# Editing a minibinder against a Weissella MmcQ/YjbR protein

The target is an MmcQ/YjbR family DNA-binding protein from Weissella: MNEKQLIKLIEVETDAYLSYPFNKPGVNSTIKWSVLKHQKNDKILAMVYVKDEELLMNVKLLPEHSESLRMLKGVEPGYHMNKKYWSTIAINNTELTLTELKNIIKESYELTR

The starting design is an 80-residue minibinder: MPTFEEKVREVFEEIREELERAGASPEFLRILAELFEAFIRGDDEAAMYASIRASAIDPALEKRMWELLLEKFPDYLARR

The two are predicted to dock like this:
Amino acid sequence: MNEKQLIKLIEVETDAYLSYPFNKPGVNSTIKWSVLKHQKNDKILAMVYVKDEELLMNVKLLPEHSESLRMLKGVEPGYHMNKKYWSTIAINNTELTLTELKNIIKESYELTR
Amino acid sequence: MPTFEEKVREVFEEIREELERAGASPEFLRILAELFEAFIRGDDEAAMYASIRASAIDPALEKRMWELLLEKFPDYLARR
């Protein structure tokens, strides 16, 4: 799966809009942060980015689910996020299925609405 | 018994003091305060914005902040 396909998947599952709040003047980051937000309240429900040539997604999960999920290959505590809730998933280096990824995206949508 | 917010604020002050002793600049410490307040009010965008800016100033101290949080509040990641 590539970056465009992942963004499209999130948009289809959640009706989110794409934004770039962390790649504006005054924010000194070398990573392009594709941020998916709720249209109703502008809250972040997911982020998509490439770091060290790896496609990554940040999502918000209930703390217990976040803790259990990070025990899987390719899942780490959320990069730059409140690690109690957020996890970072290496989309092309995890054993999570497409169905599981969709469910995780929907959980993030529900927690952020 | 302290609330989660009260425990978090106590831990954040300890982290701030330790990072100041480790040479954190006043600018880094101000951004750290923004990060901690964003965590308390649940503002994920503000938290990420603060974390990115802190990392741009001193990535090692920003990483150390996360290590200290987990050390001082071991069940921070877990729901009990």

The site combines target strand residues K37, M47, K60 and W86 with loops bearing F22, W33 and the stretch from H80 to K84. The binder meets it mainly with helix 3, where D44 and E45 form salt bridges to target K60 and K37, and M48, Y49 and I52 gather around target F22. Binder helix 4 and the following loop lie against target M81 through K84.

All structures and binding effects described here come from computation rather than measurement. Each candidate is built on the current lead, initially the starting design, and edits always name binder residues.

## 1. What does E45W/Y76E do?

The modelled interface deteriorates, and the starting design stays. In that design, E45 pairs with target K37, while binder Y76 hydrogen-bonds to target N82 and rests against K84. The candidate cannot be placed reliably, so its contacts are unknown, but removing both a salt-bridging charge and a packing ring plausibly costs it.

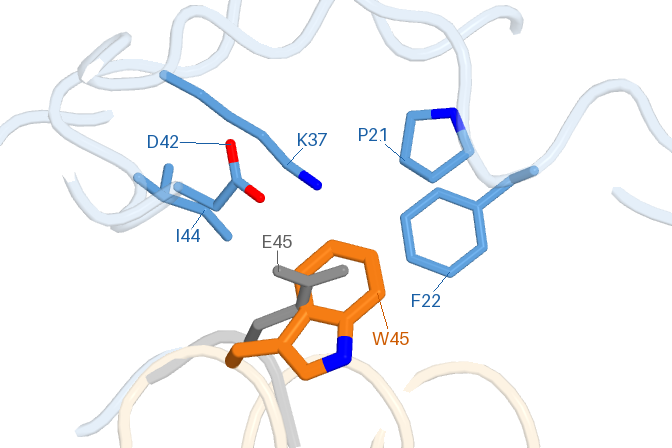
E45W near target F22, K37 and I44, with the old side chain gray, the new one orange and target residues blue. Dashes in these pictures mark polar contacts in a single prediction; only those that persist from model to model count as bonds in the text.

## 2. How does F4Y/M48A fare?

The modelled interface improves greatly, making this the current lead. Binder M48 reaches target F22, W33, M47, H80 and M81, whereas alanine touches only F22 and M81. Position 4, in helix 1, has no steady contact either way. Methionine may crowd this patch despite its extra contacts, although the two edits are not tested separately.

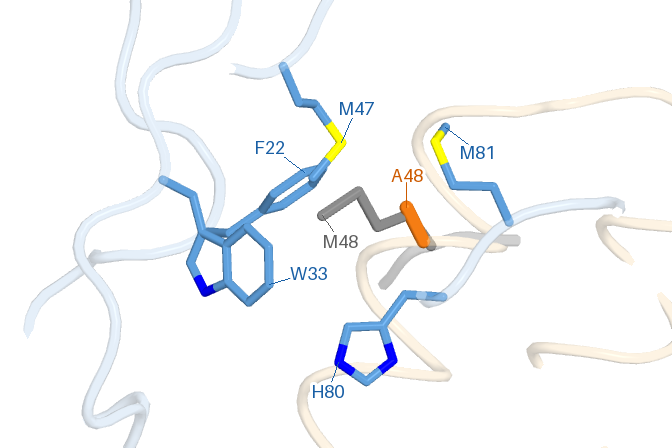
M48A among target F22, W33, M47, H80 and M81.

## 3. What follows from Y49I/I52W/R80N?

This candidate's modelled interface deteriorates sharply. On helix 3, isoleucine at 49 keeps target F22 but loses V27. Binder I52 fits against target F22, W33 and H80, which tryptophan merely grazes, suggesting that the big ring cannot settle there. The binder's terminal position 80 makes no steady contact before or after.

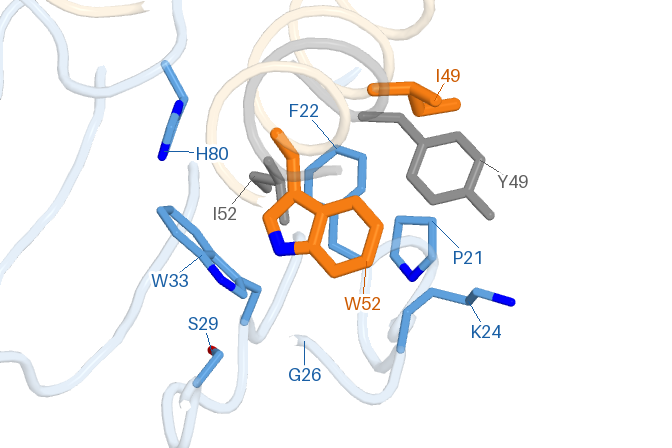
Y49I/I52W beside target F22, W33 and H80.

## 4. Where does Y49F/A56N leave the design?

The modelled interface deteriorates badly, with no dependable binding position. In the current lead, Y49 lies against target F22 and V27, and binder A56 just brushes target N28. The tyrosine hydroxyl may matter, or asparagine may fit poorly by that loop, but the contacts cannot settle it.

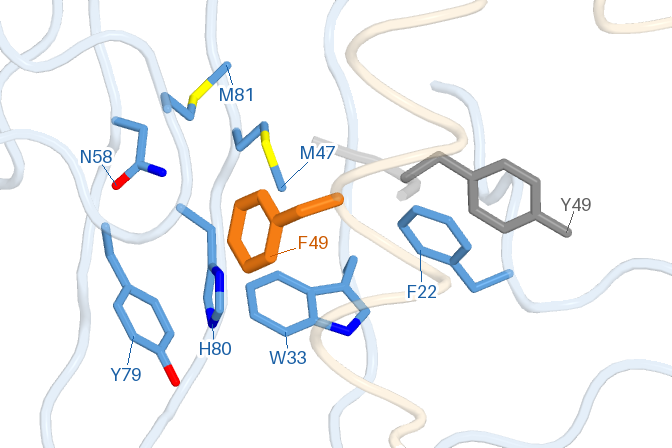
Y49F, shown with target F22, W33, M47 and H80.

## 5. What happens with A47I/A56H/F73S?

The modelled interface improves, and all three edits carry forward. Binder A47 only skims target H80, while isoleucine packs against M81, a good hydrophobic match. Histidine at 56 rests on target N28 and hydrogen-bonds to its backbone. Loop position 73 has no steady contact, though nearby binder L70 now meets target K83. Any of these changes could contribute.

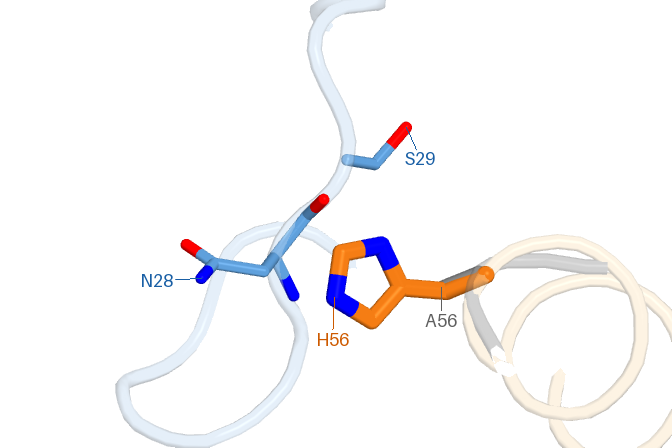
A56H beside target N28 and S29.

## 6. How does D44E/A48F compare?

Here the modelled interface deteriorates. Glutamate at 44 preserves aspartate's salt bridge to target K60 and hydrogen bond to W86. Phenylalanine at 48 adds target W33, M47 and H80, but binder I47, I52 and R53 lose their respective contacts with target M81, W33 and V27. A bulky residue at 48 may hold its neighbours off the surface.

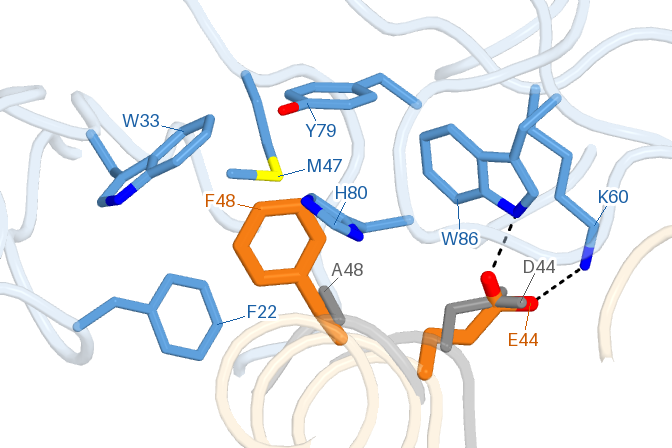
D44E/A48F with target F22, W33, K60 and W86.

## 7. What is the effect of D44E/S51L/H56E?

The modelled interface deteriorates steeply, and the binder's placement becomes uncertain. Binder S51 normally hydrogen-bonds to target H80, which a leucine side chain cannot do, and the histidine bonded to target N28 is replaced too. Since D44E keeps its contacts in candidate 6, the other edits look more suspect, though none is isolated.

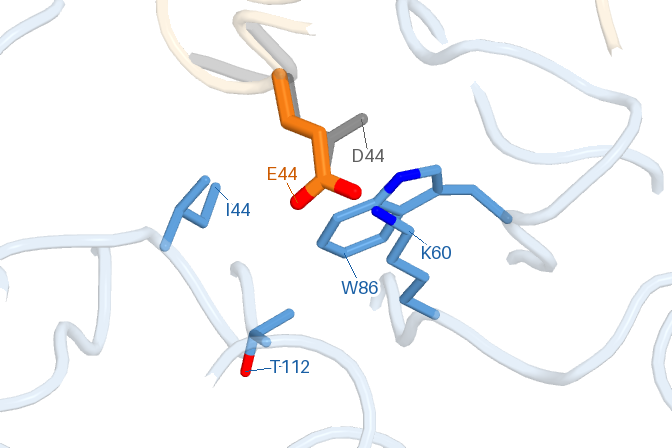
D44E laid onto the earlier design's pose, near target K60 and W86.

## 8. What does F36A/H56A change?

With this pair the modelled interface improves, and the candidate becomes the current lead. Alanine at 56 gives up the backbone hydrogen bond but still touches target N28, so that bond appears dispensable. Position 36, in helix 2, has no steady target contact. Binder Y76 gains packing against target K83 and K84, while binder R53 and L70 lose contacts. The binder may be settling differently, but the cause is unclear.

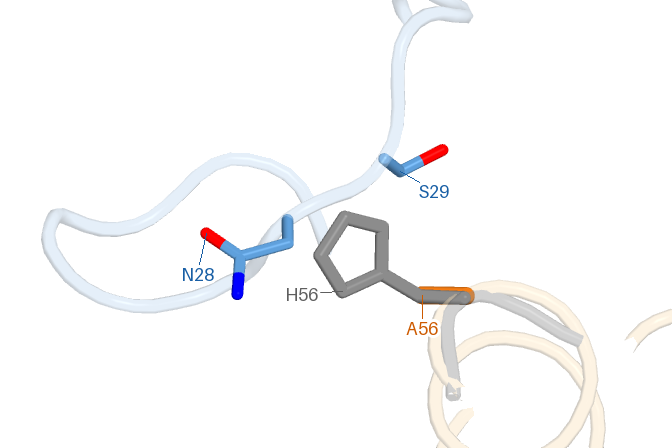
H56A next to target N28 and S29.

## 9. How does A48M/Y76E turn out?

The modelled interface deteriorates. Methionine at 48 regains target W33 and M47, while glutamate at 76 loses the tyrosine's packing against target K83 and K84. An acid might seem a natural partner for lysines, yet it forms no steady contact. Their long hydrocarbon stems may suit a ring better, and renewed crowding at 48 could add to the loss.

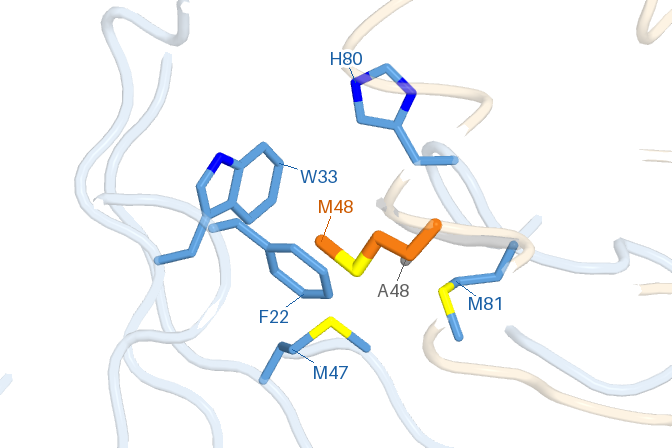
A48M facing target F22, W33, M47 and M81.

## 10. What comes of A48M/A56E/W66F?

The modelled interface deteriorates markedly. Methionine again reaches target W33 and M47, and glutamate at 56 hydrogen-bonds to the backbone of target N28 and S29. On helix 4, however, W66 spans target H80, M81 and K83, whereas phenylalanine retains only K83. The smaller ring probably covers too little of this loop.

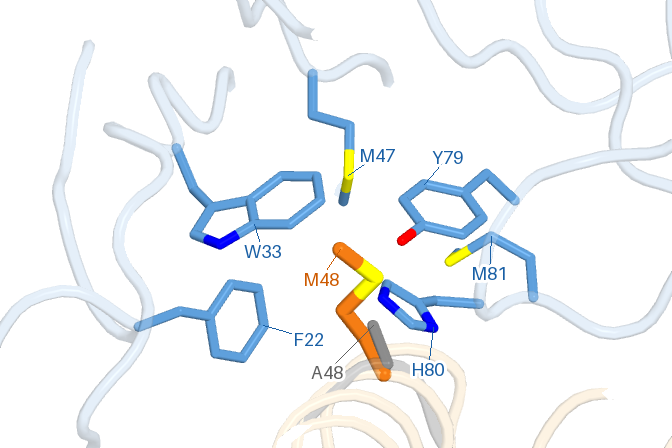
A48M with target F22, W33, M47, Y79 and M81.

## 11. How does the design respond to A48Q/W66Q?

Its modelled interface deteriorates severely. Glutamine at 48 adds target M47 but puts a polar amide among hydrophobic side chains. Glutamine at 66 trades tryptophan's broad packing for a hydrogen bond to target K83. Binder S51 also loses its hydrogen bond to target H80, and binder I52 its packing there. Polar groups seem poor substitutes at these positions.

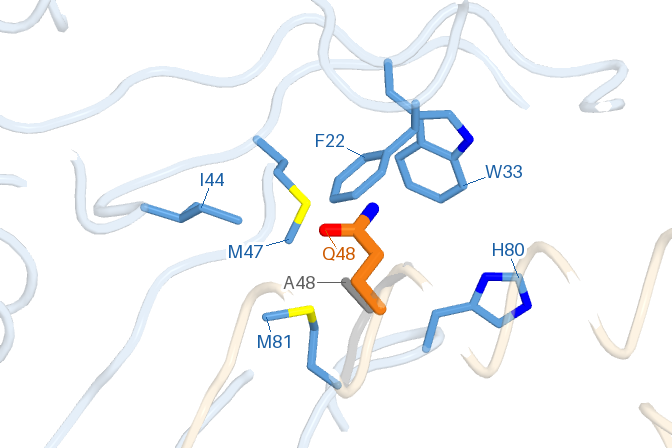
A48Q among target F22, M47 and M81.

## 12. What does D44Y/Y49V bring?

The modelled interface deteriorates greatly, leaving no trustworthy arrangement of the complex. Tyrosine at 44 lacks the charge that pairs with target K60. Valine at 49 is probably too short to cover target F22, K24 and V27 as the original tyrosine does. Either loss could matter.

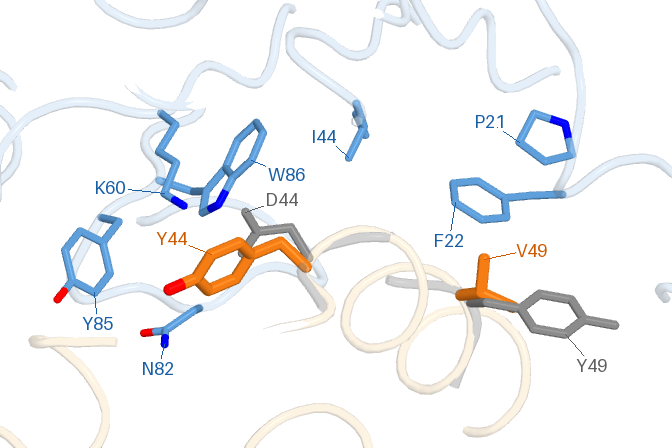
D44Y/Y49V laid onto the earlier design's pose, with target F22, K60 and W86.

## 13. Where does I47T/A56D/E62G land?

Relative to the current lead, the modelled interface deteriorates. Threonine at 47 only grazes target H80, M81 and N82, where isoleucine packs against M81. Aspartate at 56 shifts from target N28 to S29. Glycine at 62 removes a hydrogen bond to target H80 and may loosen helix 4. A weaker predicted hold on the target's H80 loop is a plausible explanation.

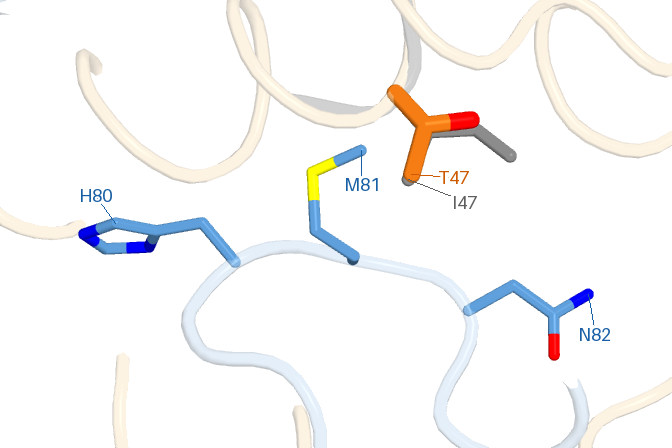
I47T beside target H80, M81 and N82.

## 14. What results from D44A/A56D?

The modelled interface deteriorates drastically, and no reliable placement emerges. Alanine at 44 can supply neither the salt bridge to target K60 nor the side-chain hydrogen bond to W86. Candidate 13 still docks with A56D, which points toward the loss of D44 without proving it responsible.

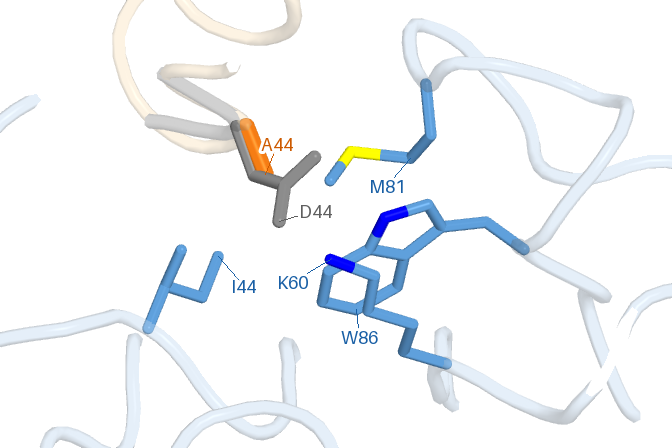
D44A laid onto the earlier design's pose, near target K60, M81 and W86.

## 15. How does Y49E/S51F perform?

These edits make the modelled interface deteriorate sharply. Glutamate at 49 keeps target F22 and forms a salt bridge with K24, but loses V27. Phenylalanine at 51 touches target H80 without serine's hydrogen bond. Binder E62 also loses its bond to H80, and binder W66 its packing on target H80 and M81, suggesting that the new ring displaces helix 4 from that loop.

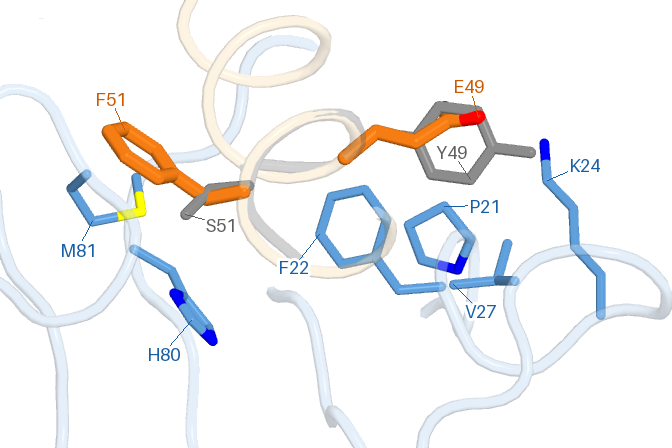
Y49E/S51F with target F22, K24, V27 and H80.

## 16. What difference does I31V/A48L/I52L make?

The modelled interface deteriorates. Position 31, in helix 2, has no steady target contact, and leucine at 52 keeps isoleucine's partners. Leucine at 48 adds target W33, M47 and H80, while binder Y76 and A78 both lose target K84. This again fits crowding at 48, although subtler effects of the other edits remain possible.

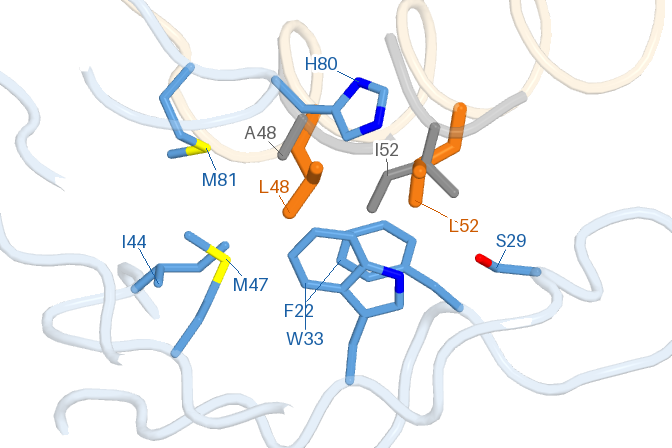
A48L/I52L among target F22, W33, M47 and H80.

## 17. What happens with I47Y/W66F?

The modelled interface deteriorates, so the current lead stands. Tyrosine at 47 extends beyond target M81 to H80 and N82, but phenylalanine at 66 again keeps only target K83. Binder E62 loses its bond to target H80, and binder A78 its contact with target K84. Broader packing at 47 apparently does not make up for these losses.

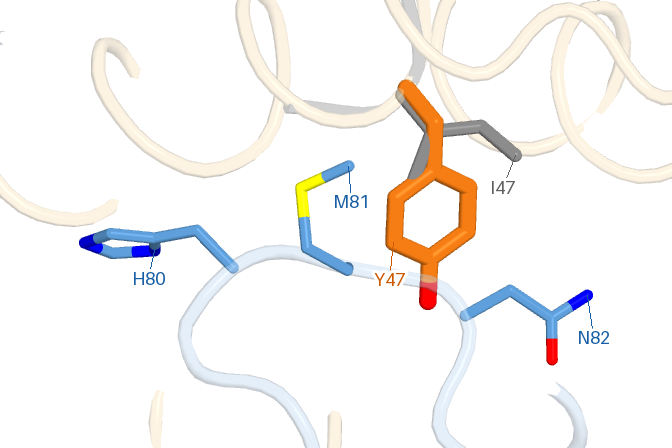
I47Y against target H80, M81 and N82.

## What this target wants from a binder

The best design is candidate 8, which carries F4Y/F36A/A47I/M48A/F73S relative to the start: MPTYEEKVREVFEEIREELERAGASPEFLRILAELAEAFIRGDDEAIAYASIRASAIDPALEKRMWELLLEKSPDYLARR

Its interface is confidently predicted and greatly improved over that of the starting design.

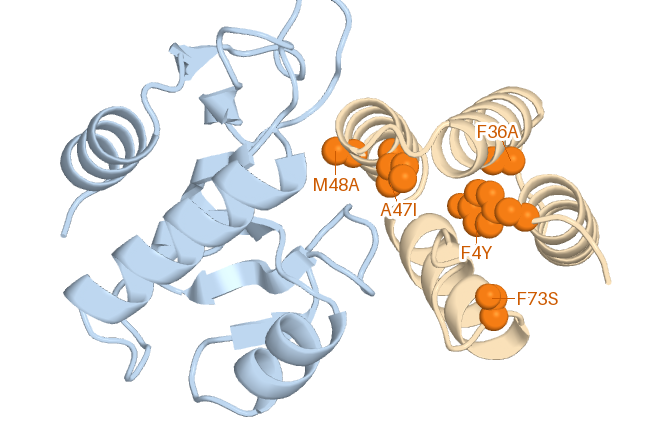
The final complex, with the target pale blue, the binder pale orange and side chains that differ from the start as orange spheres.

The predictions favor a helix 3 anchored by acids: D44 for target K60 and W86, and E45 for target K37. They favor alanine at 48, flanked by medium-sized hydrophobic residues, with binder I47 on target M81 and binder I52 on target F22, W33 and H80. Tyrosine at 49 covers target F22, K24 and V27, and alanine suffices at 56.

Along the target's H80 to K84 loop, the preferred binder offers hydrogen bonds from a small S51 and from E62, a broad ring at W66, and further packing from F39, Y76 and A78.

The predictions disfavor larger residues at 48, bulk at 51, tryptophan at 52, acids at 56 or 76, and replacement of D44, Y49 or W66. Because every candidate combines edits, these preferences are inferences. Across the series, an added contact often comes with a poorer modelled interface when established contacts are lost alongside it.